An isoleucine on a helix of the target, a DsrE family protein, lay at the heart of the patch where the starting nanobody was modelled to sit.

Target sequence: MKIGIIIETKEYEKAWNAFRFAVTAKKQNHEVKVFLMGEAVECEGLTHEKYNVDEQLKSFVAIGGEILACGTCLKSRQLNETDACPISTMIDCVNLVVWADKTVTF

Starting nanobody: QVQLVESGGGLVQPGGSLRLSCAASGFPFSKRSMTWVRQAPGKGPEWIATILSSGKTLYADSTKGRFTISRDNAKNTLYLQMTSLKPEDTALYYCARVDYRGKYQFDFKYRGPGTQVTVSS

Computed backbone of the complex, before any changes:
Amino acid sequence: MKIGIIIETKEYEKAWNAFRFAVTAKKQNHEVKVFLMGEAVECEGLTHEKYNVDEQLKSFVAIGGEILACGTCLKSRQLNETDACPISTMIDCVNLVVWADKTVTF
Amino acid sequence: QVQLVESGGGLVQPGGSLRLSCAASGFPFSKRSMTWVRQAPGKGPEWIATILSSGKTLYADSTKGRFTISRDNAKNTLYLQMTSLKPEDTALYYCARVDYRGKYQFDFKYRGPGTQVTVSS
Repeated sequence: MKIGIIIETKEYEKAWNAFRFAVTAKKQNHEVKVFLMGEAVECEGLTHEKYNVDEQLKSFVAIGGEILACGTCLKSRQLNETDACPISTMIDCVNLVVWADKTVTF
Repeated sequence: QVQLVESGGGLVQPGGSLRLSCAASGFPFSKRSMTWVRQAPGKGPEWIATILSSGKTLYADSTKGRFTISRDNAKNTLYLQMTSLKPEDTALYYCARVDYRGKYQFDFKYRGPGTQVTVSS
């Protein structure tokens, strides 16, 4: 199954669960793509004793997960793309939704 | 130049065991996460297991409890220990370097030519 995940939050527990959902779907051999927008573009590097978002994000990419980050949202925060979260556009977000069998937003 | 070469495949009876090896060169192996993927005839690639540079391991549900991924950083070698093999495990097995750039779609850019595993009576 093709699962598209849109993440809009950097709140520790919500973002951690979003990436944990993504990892779990990959472990079940689903095709999974994640699009980060809004404050969620800040998720890489976000660590927490219990809800370590960075660790879950890095695990997702390491098992073949794909993450795209909204370019406008990165620029408005004066952030740059990274190897794990390459820059993308709203066109890429629309294409993710068209590609997916199911879409989930966190 | 990145090179990955798999070995250790072969014909084995159901219930048997095999240990696959992946010799790596051309990059700082100990600092990179590595993965095993398999492809059966007429099917798309299937992710099997990943070992992170930290040593953390992740396994697909289809092979949990039967396959063990490991690495030897001194020998630049990745391993897949397979036990309790089933006919459904028959496939060409590739190792690959995790690449954080671009699109990840089980079509890893830096992968080896693969080693054939055949599980049959």

All structures and binding changes here were computed, not measured. Numbering runs sequentially along each chain, without an antibody scheme, and residues belong to the binder unless assigned to the target.

That isoleucine, target Ile63, was covered by framework Trp47 and by Thr50 and Leu58 of the second binding loop, CDR2. Asp61 made a backbone hydrogen bond with target Lys27. From CDR3, Val98 rested on target Ala62, Tyr100 lay against target Val61, and Arg101 formed a salt bridge with target Asp83. Each mutant was compared with the baseline, the best design up to that point.

The first mutant had glutamate in place of Leu58 and isoleucine in place of Phe106, and the model said this greatly weakened the interface. Leu58 had packed against target Ser59 and Ile63, while Phe106 had no steady partner. The mutant could not be placed reliably, but a charge beside that isoleucine was a plausible liability.

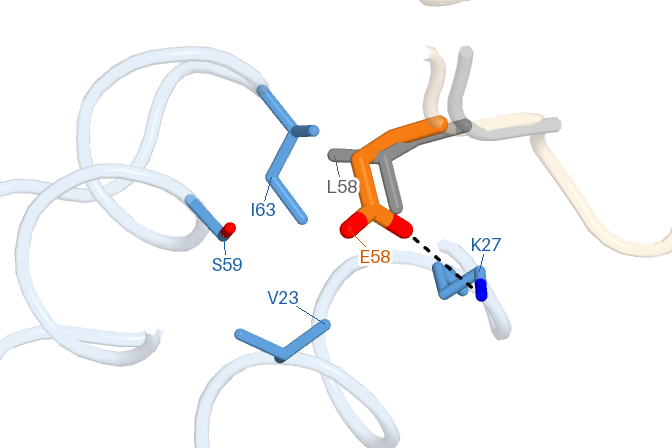
Glutamate in place of Leu58 near target Val23, Lys27, Ser59 and Ile63, with the old side chain gray, the new one orange and target residues blue. Here and below, any dashes link polar atoms that lie close in one sampled model; some don't hold up in repeat predictions, and the text doesn't count them.

With tryptophan in place of Thr50, predicted binding fell short of the baseline. Threonine had hydrogen-bonded to the backbone of target Ala62 and nestled against target Ile63. No dependable pose emerged; the indole was probably too bulky for that space.

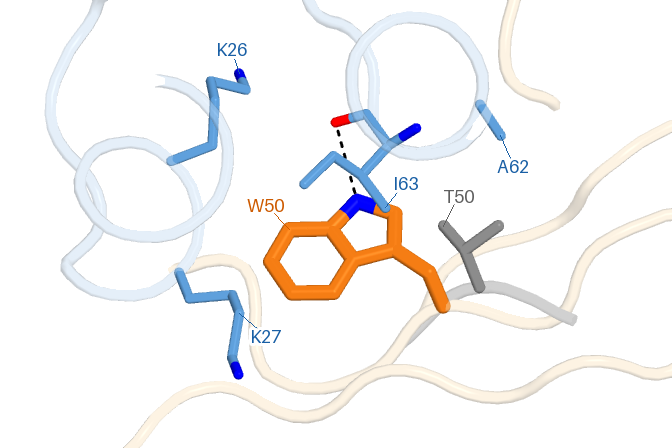
Tryptophan in place of Thr50, with target Lys26, Lys27, Ala62 and Ile63.

Next came alanine in place of Val98 and tyrosine in place of Arg101. The prediction was sharply reduced binding. The new geometry was uncertain, but one swap trimmed the side chain resting on target Ala62, and the other removed the charge paired with target Asp83. Either could have mattered.

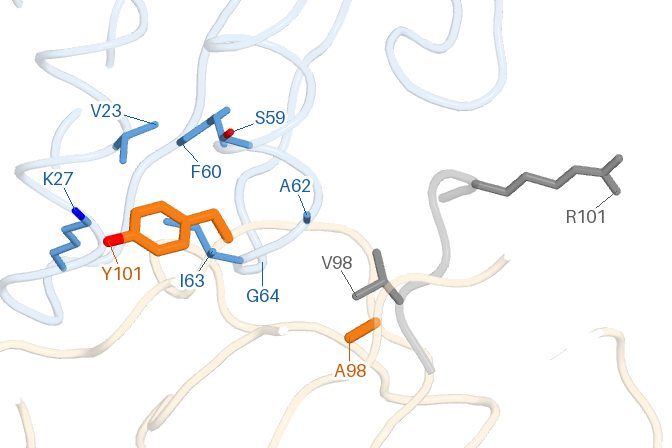
Alanine in place of Val98 and tyrosine in place of Arg101, laid onto the earlier pose, with target Ala62, Ile63 and Gly64.

Given phenylalanine in place of Tyr100 and methionine in place of Phe108, the nanobody was predicted to bind about as strongly as before. The ring at 100 kept target Val61 and Asp83 and traded target Ala84 for Ala62, suggesting that the hydroxyl was dispensable in this pose. Position 108 had no steady contact either way. Neither swap was kept.

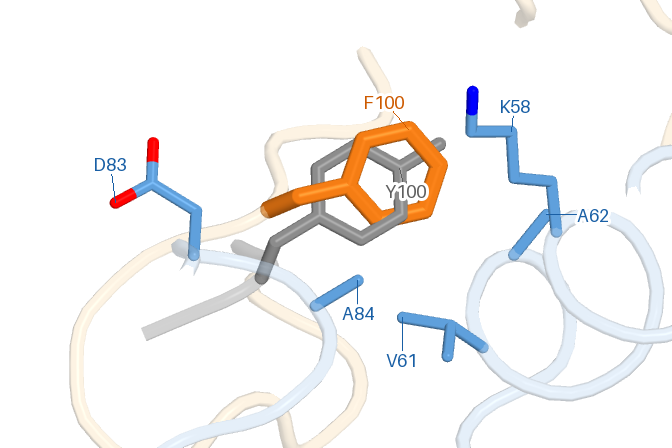
Phenylalanine in place of Tyr100, with target Val61, Ala62, Asp83 and Ala84.

Methionine in place of Tyr100 with tyrosine in place of Gln105, the model said, weakened the interface severely. Gln105 had only grazed target Glu66, and the mutant's position was unresolved. A flexible chain may have been a poor substitute for the ring on target Val61, though added bulk at 105 could also have hurt.

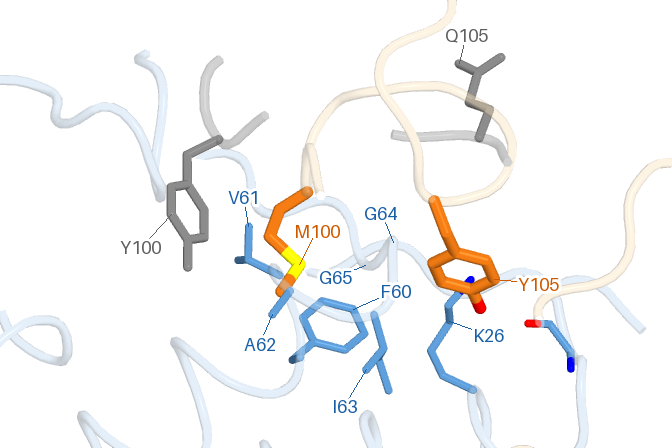
Methionine in place of Tyr100 and tyrosine in place of Gln105, laid onto the earlier pose, with target Val61, Ala62 and Gly64.

The mutant with leucine in place of Gly102 and aspartate in place of Lys103 underperformed the baseline in computed binding. Lys103 had lain against target Glu66, so an acid there might have been repelled. Gly102 had no steady partner but may have helped the loop turn. No reliable pose settled the matter.

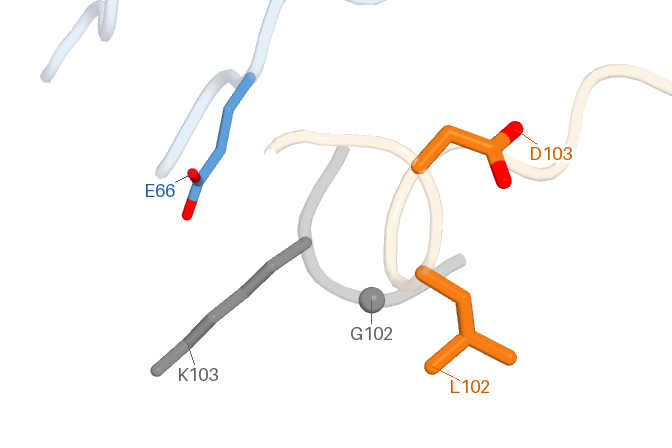
Leucine in place of Gly102 and aspartate in place of Lys103, laid onto the earlier pose, with target Glu66.

Then came tyrosine in place of Phe106 and histidine in place of Phe108. The prediction was enhanced binding, and this became the baseline. Neither phenylalanine had engaged the target steadily. Tyr106 now lay on target Gly64, where the lack of a side chain lets a ring approach the backbone. His108 found no steady partner, though an indirect contribution remained possible.

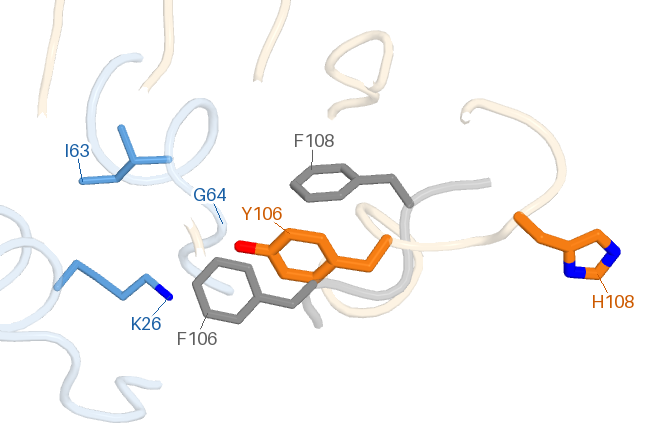
Tyrosine in place of Phe106 and histidine in place of Phe108 near target Lys26, Ile63 and Gly64, with the old binder laid onto the new pose.

With threonine in place of Val98, the nanobody was expected to bind more weakly. Valine had packed against target Ala62. Threonine has nearly the same shape, so although the pose was uncertain, the result suggested that this spot preferred a methyl to a hydroxyl.

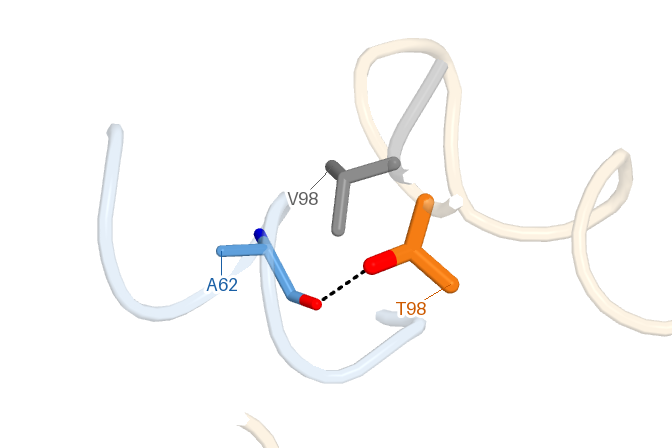
Threonine in place of Val98, with target Ala62.

According to the model, arginine in place of Lys103 with alanine in place of Tyr106 strengthened the interface, and both were carried forward. The pose shifted. Where lysine had by now only brushed target Glu66, arginine formed a salt bridge with target Glu44 and a hydrogen bond to the backbone of target Asn80. Ala106 settled on target Val61, Tyr104 reached target Leu36 and Ile67, and Asp61 gained target Gln28. Thr50 lost its packing on target Ala62, and Tyr100 left target Asp83. A smaller residue at 106 may have let the loop sit closer, but the swaps were not tested separately.

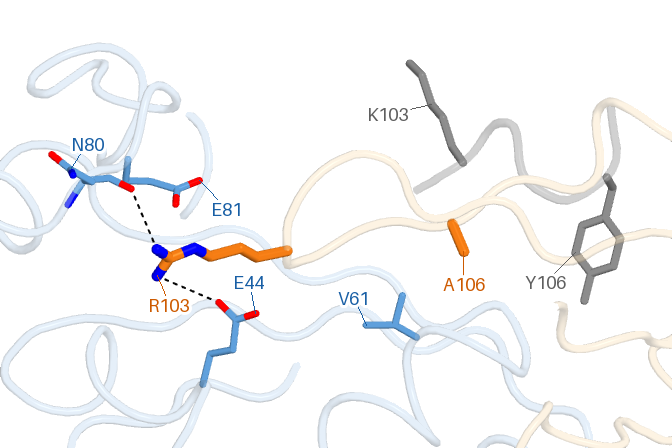
Arginine in place of Lys103 and alanine in place of Tyr106 near target Glu44, Val61 and Asn80, with the old binder laid onto the new pose.

The mutant with methionine in place of Tyr104 and isoleucine in place of Gln105 trailed the new baseline in predicted binding. Tyr104 had packed against target strand residues Leu36, Ile67 and Ala69, with a backbone hydrogen bond to target Ile67. Methionine merely skimmed target Glu66, and the Arg103 salt bridge disappeared. Position 105 stayed peripheral, making the lost ring the likelier cause.

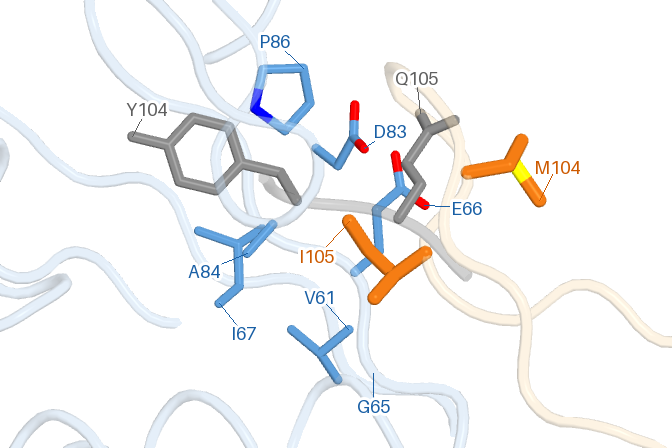
Methionine in place of Tyr104 and isoleucine in place of Gln105 near target Val61, Glu66 and Ile67, with the old binder laid onto the new pose.

For asparagine in place of Lys56, the prediction was enhanced binding, and the swap joined the baseline. Its hydrogen bond moved from target Ser59 to target Glu55. Tyr100 gained target Lys58, Arg103 gained target Leu79 and Tyr104 gained target Glu44, while Thr50 left target Ile63. The shorter, neutral amide seemed to let CDR3 seat more snugly.

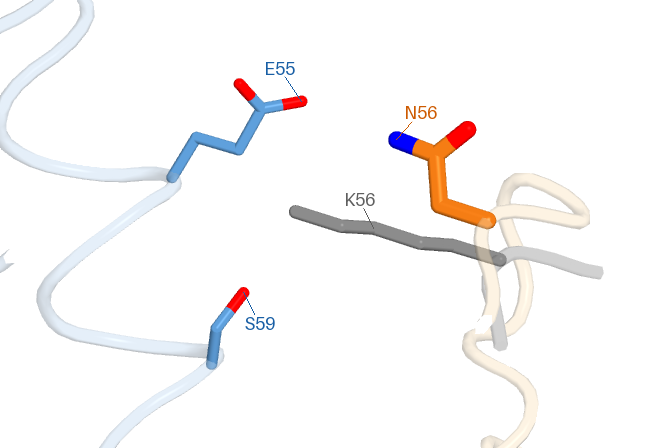
Asparagine in place of Lys56, with target Glu55 and Ser59.

After lysine was put in place of Gly102 and isoleucine in place of Tyr104, modelled binding was far weaker. Tyrosine had touched target Leu36, Glu44, Leu57, Ile67 and Ala69 and hydrogen-bonded to the backbone of target Val41. Isoleucine kept only target Ile67, apparently underfilling this pocket. Arg103 lost packing, and His108 lost a hydrogen bond it had acquired to the backbone of target Ala62. Position 102 still just brushed target Thr82.

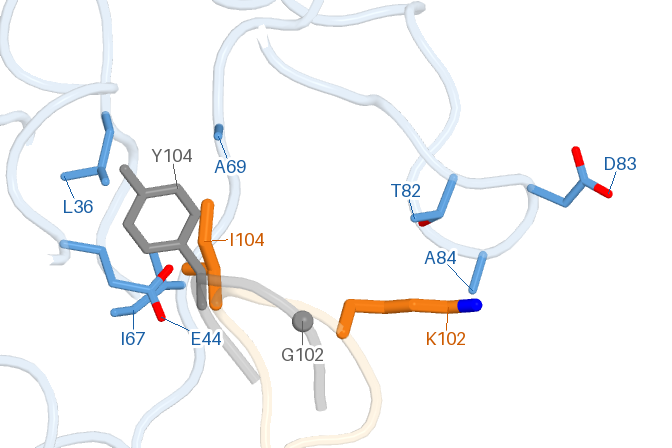
Lysine in place of Gly102 and isoleucine in place of Tyr104, with target Leu36, Glu44, Ile67, Ala69 and Thr82.

The model said that phenylalanine in place of Ala106 greatly weakened the interface. Alanine had fitted against target Val61, whereas the ring found no steady partner, and both Tyr100 and Arg103 lost packing. The shifted pose seemed to leave little room at 106.

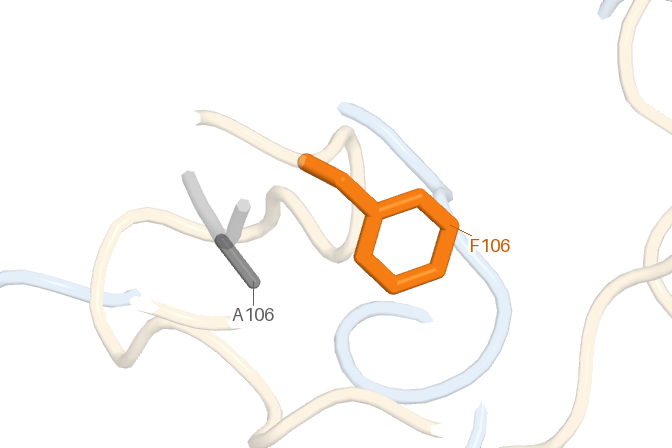
Phenylalanine in place of Ala106, with the old binder laid onto the new pose and no target residue close enough to draw.

With tryptophan in place of Tyr100 and aspartate in place of Gly102, computed binding fell far below the baseline. Tyr100 had lain along target Lys58, Val61 and Ala62, hydrogen-bonding to the lysine's backbone. Without a trustworthy pose, an oversized ring and a stiffer, charged turn were both possible explanations.

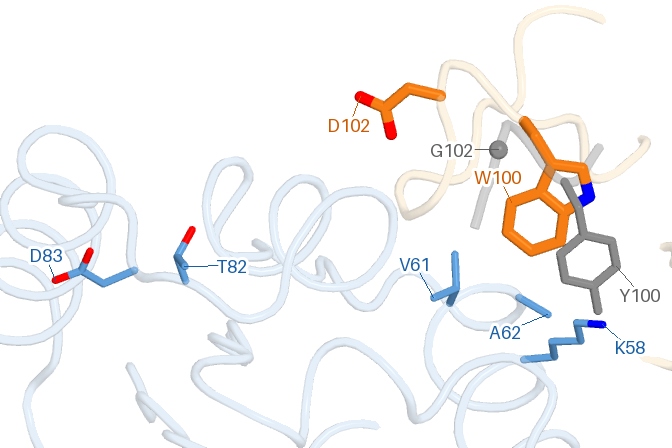
Tryptophan in place of Tyr100 and aspartate in place of Gly102, with target Lys58, Val61, Ala62 and Thr82.

Another mutant carried tyrosine in place of Arg101 and leucine in place of Ala106. The prediction was much reduced binding. Arg101 no longer had a steady partner, and tyrosine reached target Asp83, but leucine lost the contact with target Val61. The pose moved, breaking the Asn56 hydrogen bond and loosening Tyr100. Bulk at 106 was again a suspect.

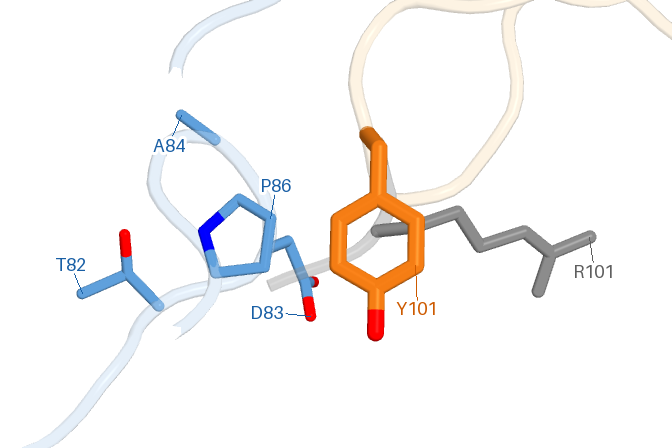
Tyrosine in place of Arg101 near target Thr82, Asp83 and Ala84, with the old binder laid onto the new pose.

Given arginine in place of Tyr100 and tryptophan in place of Arg103, the nanobody was predicted to bind far more weakly. It could not be positioned with confidence. The swaps removed both the ring on the target helix and the charge paired with target Glu44, and either loss may have been costly.

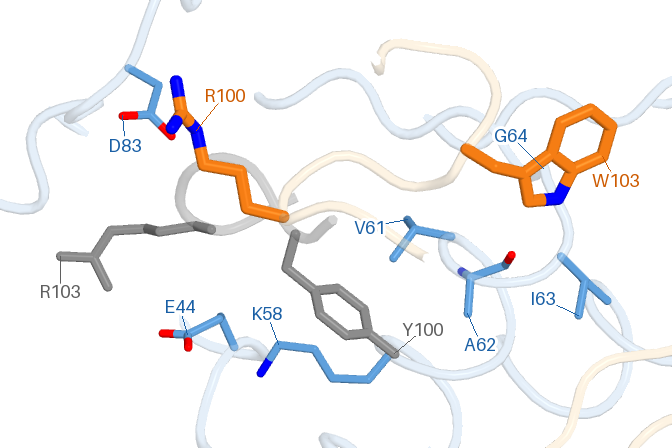
Arginine in place of Tyr100 and tryptophan in place of Arg103, laid onto the earlier pose, with target Glu44, Lys58 and Val61.

Tryptophan in place of Leu52 with tyrosine in place of Val98 severely weakened the modelled interface. Leu52 had skimmed target Ser59 and Ala62, and Val98 had rested on the latter. No clear pose resulted, perhaps because the large rings crowded the same stretch of helix.

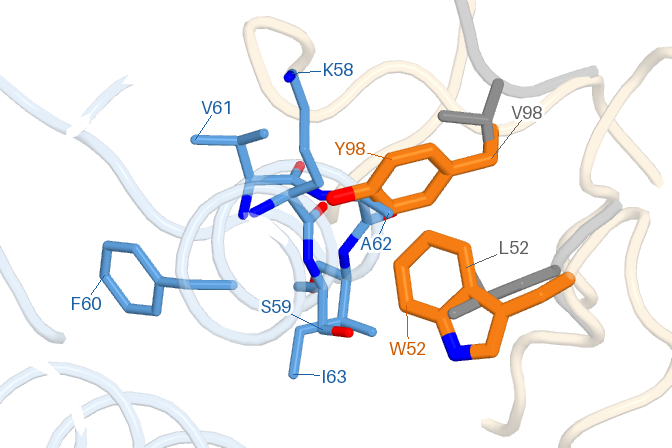
Tryptophan in place of Leu52 and tyrosine in place of Val98, laid onto the earlier pose, with target Ser59, Ala62 and Ile63.

The mutant with lysine in place of Arg101 and isoleucine in place of Tyr104 lagged far behind the baseline in predicted binding. Lysine only grazed target Asp83 and Ala84. Isoleucine kept target Glu44, Leu57 and Ile67 but missed target Leu36, Ala69 and the Val41 backbone, and Arg103 left target Leu79. Again the pocket appeared to need tyrosine's reach.

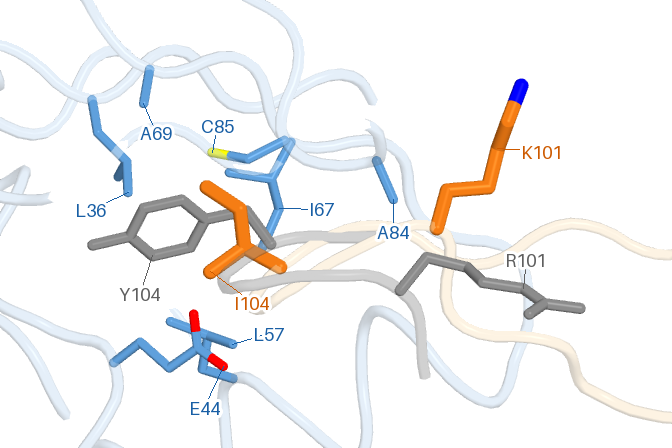
Lysine in place of Arg101 and isoleucine in place of Tyr104, with target Leu36, Glu44, Leu57, Ile67 and Ala84.

For aspartate in place of Tyr59 and tyrosine in place of Val98, the prediction was sharply reduced binding. Position 59 hardly touched target Lys27 either way. Tyr98 lay on target Gly64 instead of Ala62, while Asn56 lost its hydrogen bond and Tyr100 and Arg103 lost packing. The ring may have wedged the surfaces apart.

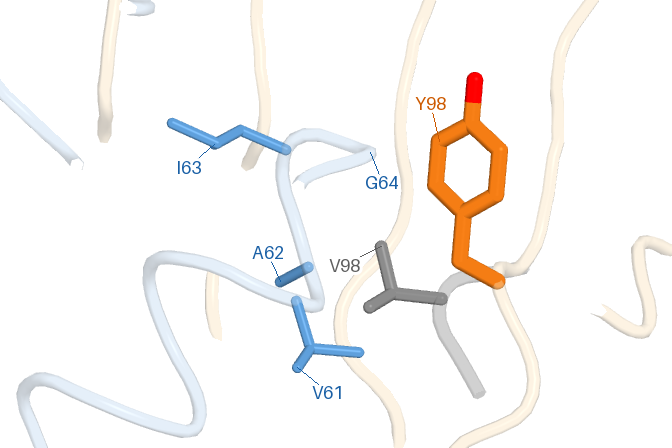
Tyrosine in place of Val98 near target Ala62 and Gly64, with the old binder laid onto the new pose.

The best design overall differed from the start by Asn56, Arg103, Ala106 and His108. It was predicted to bind far better than the start, with moderate confidence in its modelled interface.

Final nanobody: QVQLVESGGGLVQPGGSLRLSCAASGFPFSKRSMTWVRQAPGKGPEWIATILSSGNTLYADSTKGRFTISRDNAKNTLYLQMTSLKPEDTALYYCARVDYRGRYQADHKYRGPGTQVTVSS

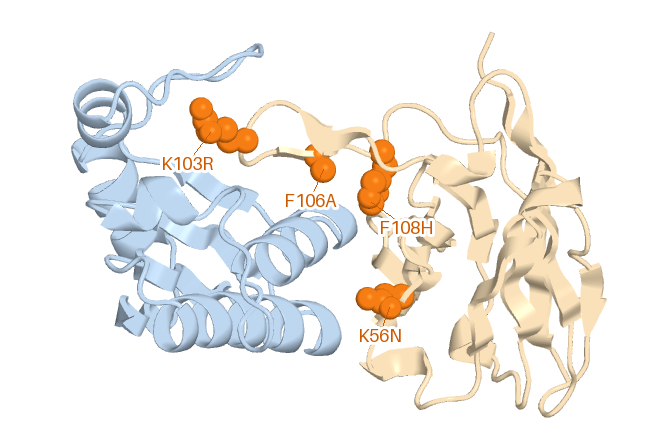
The whole final complex, with the target pale blue, the binder pale orange and side chains that differ from the start as orange spheres.

The predictions favored a binder that covered the target helix with nonpolar side chains and reached into the neighbouring strands. Trp47 and Leu58 covered target Ile63, and Asp61 held the backbone of target Lys27. Valine suited 98 and alanine suited 106, against target Ala62 and Val61, with a tyrosine-sized ring at 100 alongside. Tyrosine at 104 filled the pocket around target Leu36 and Ile67. Polar partners completed the fit: Arg103 with target Glu44, Asn56 with target Glu55, and His108 with the backbone of target Ala62.

Single swaps argued against bulk at 50, polarity at 98 and, in the final pose, a large side chain at 106. Paired swaps argued, less directly, against acids at 58 or 103, resizing Val98, replacing Gly102, and giving up the rings at 100 and 104 or the positive charge at 103.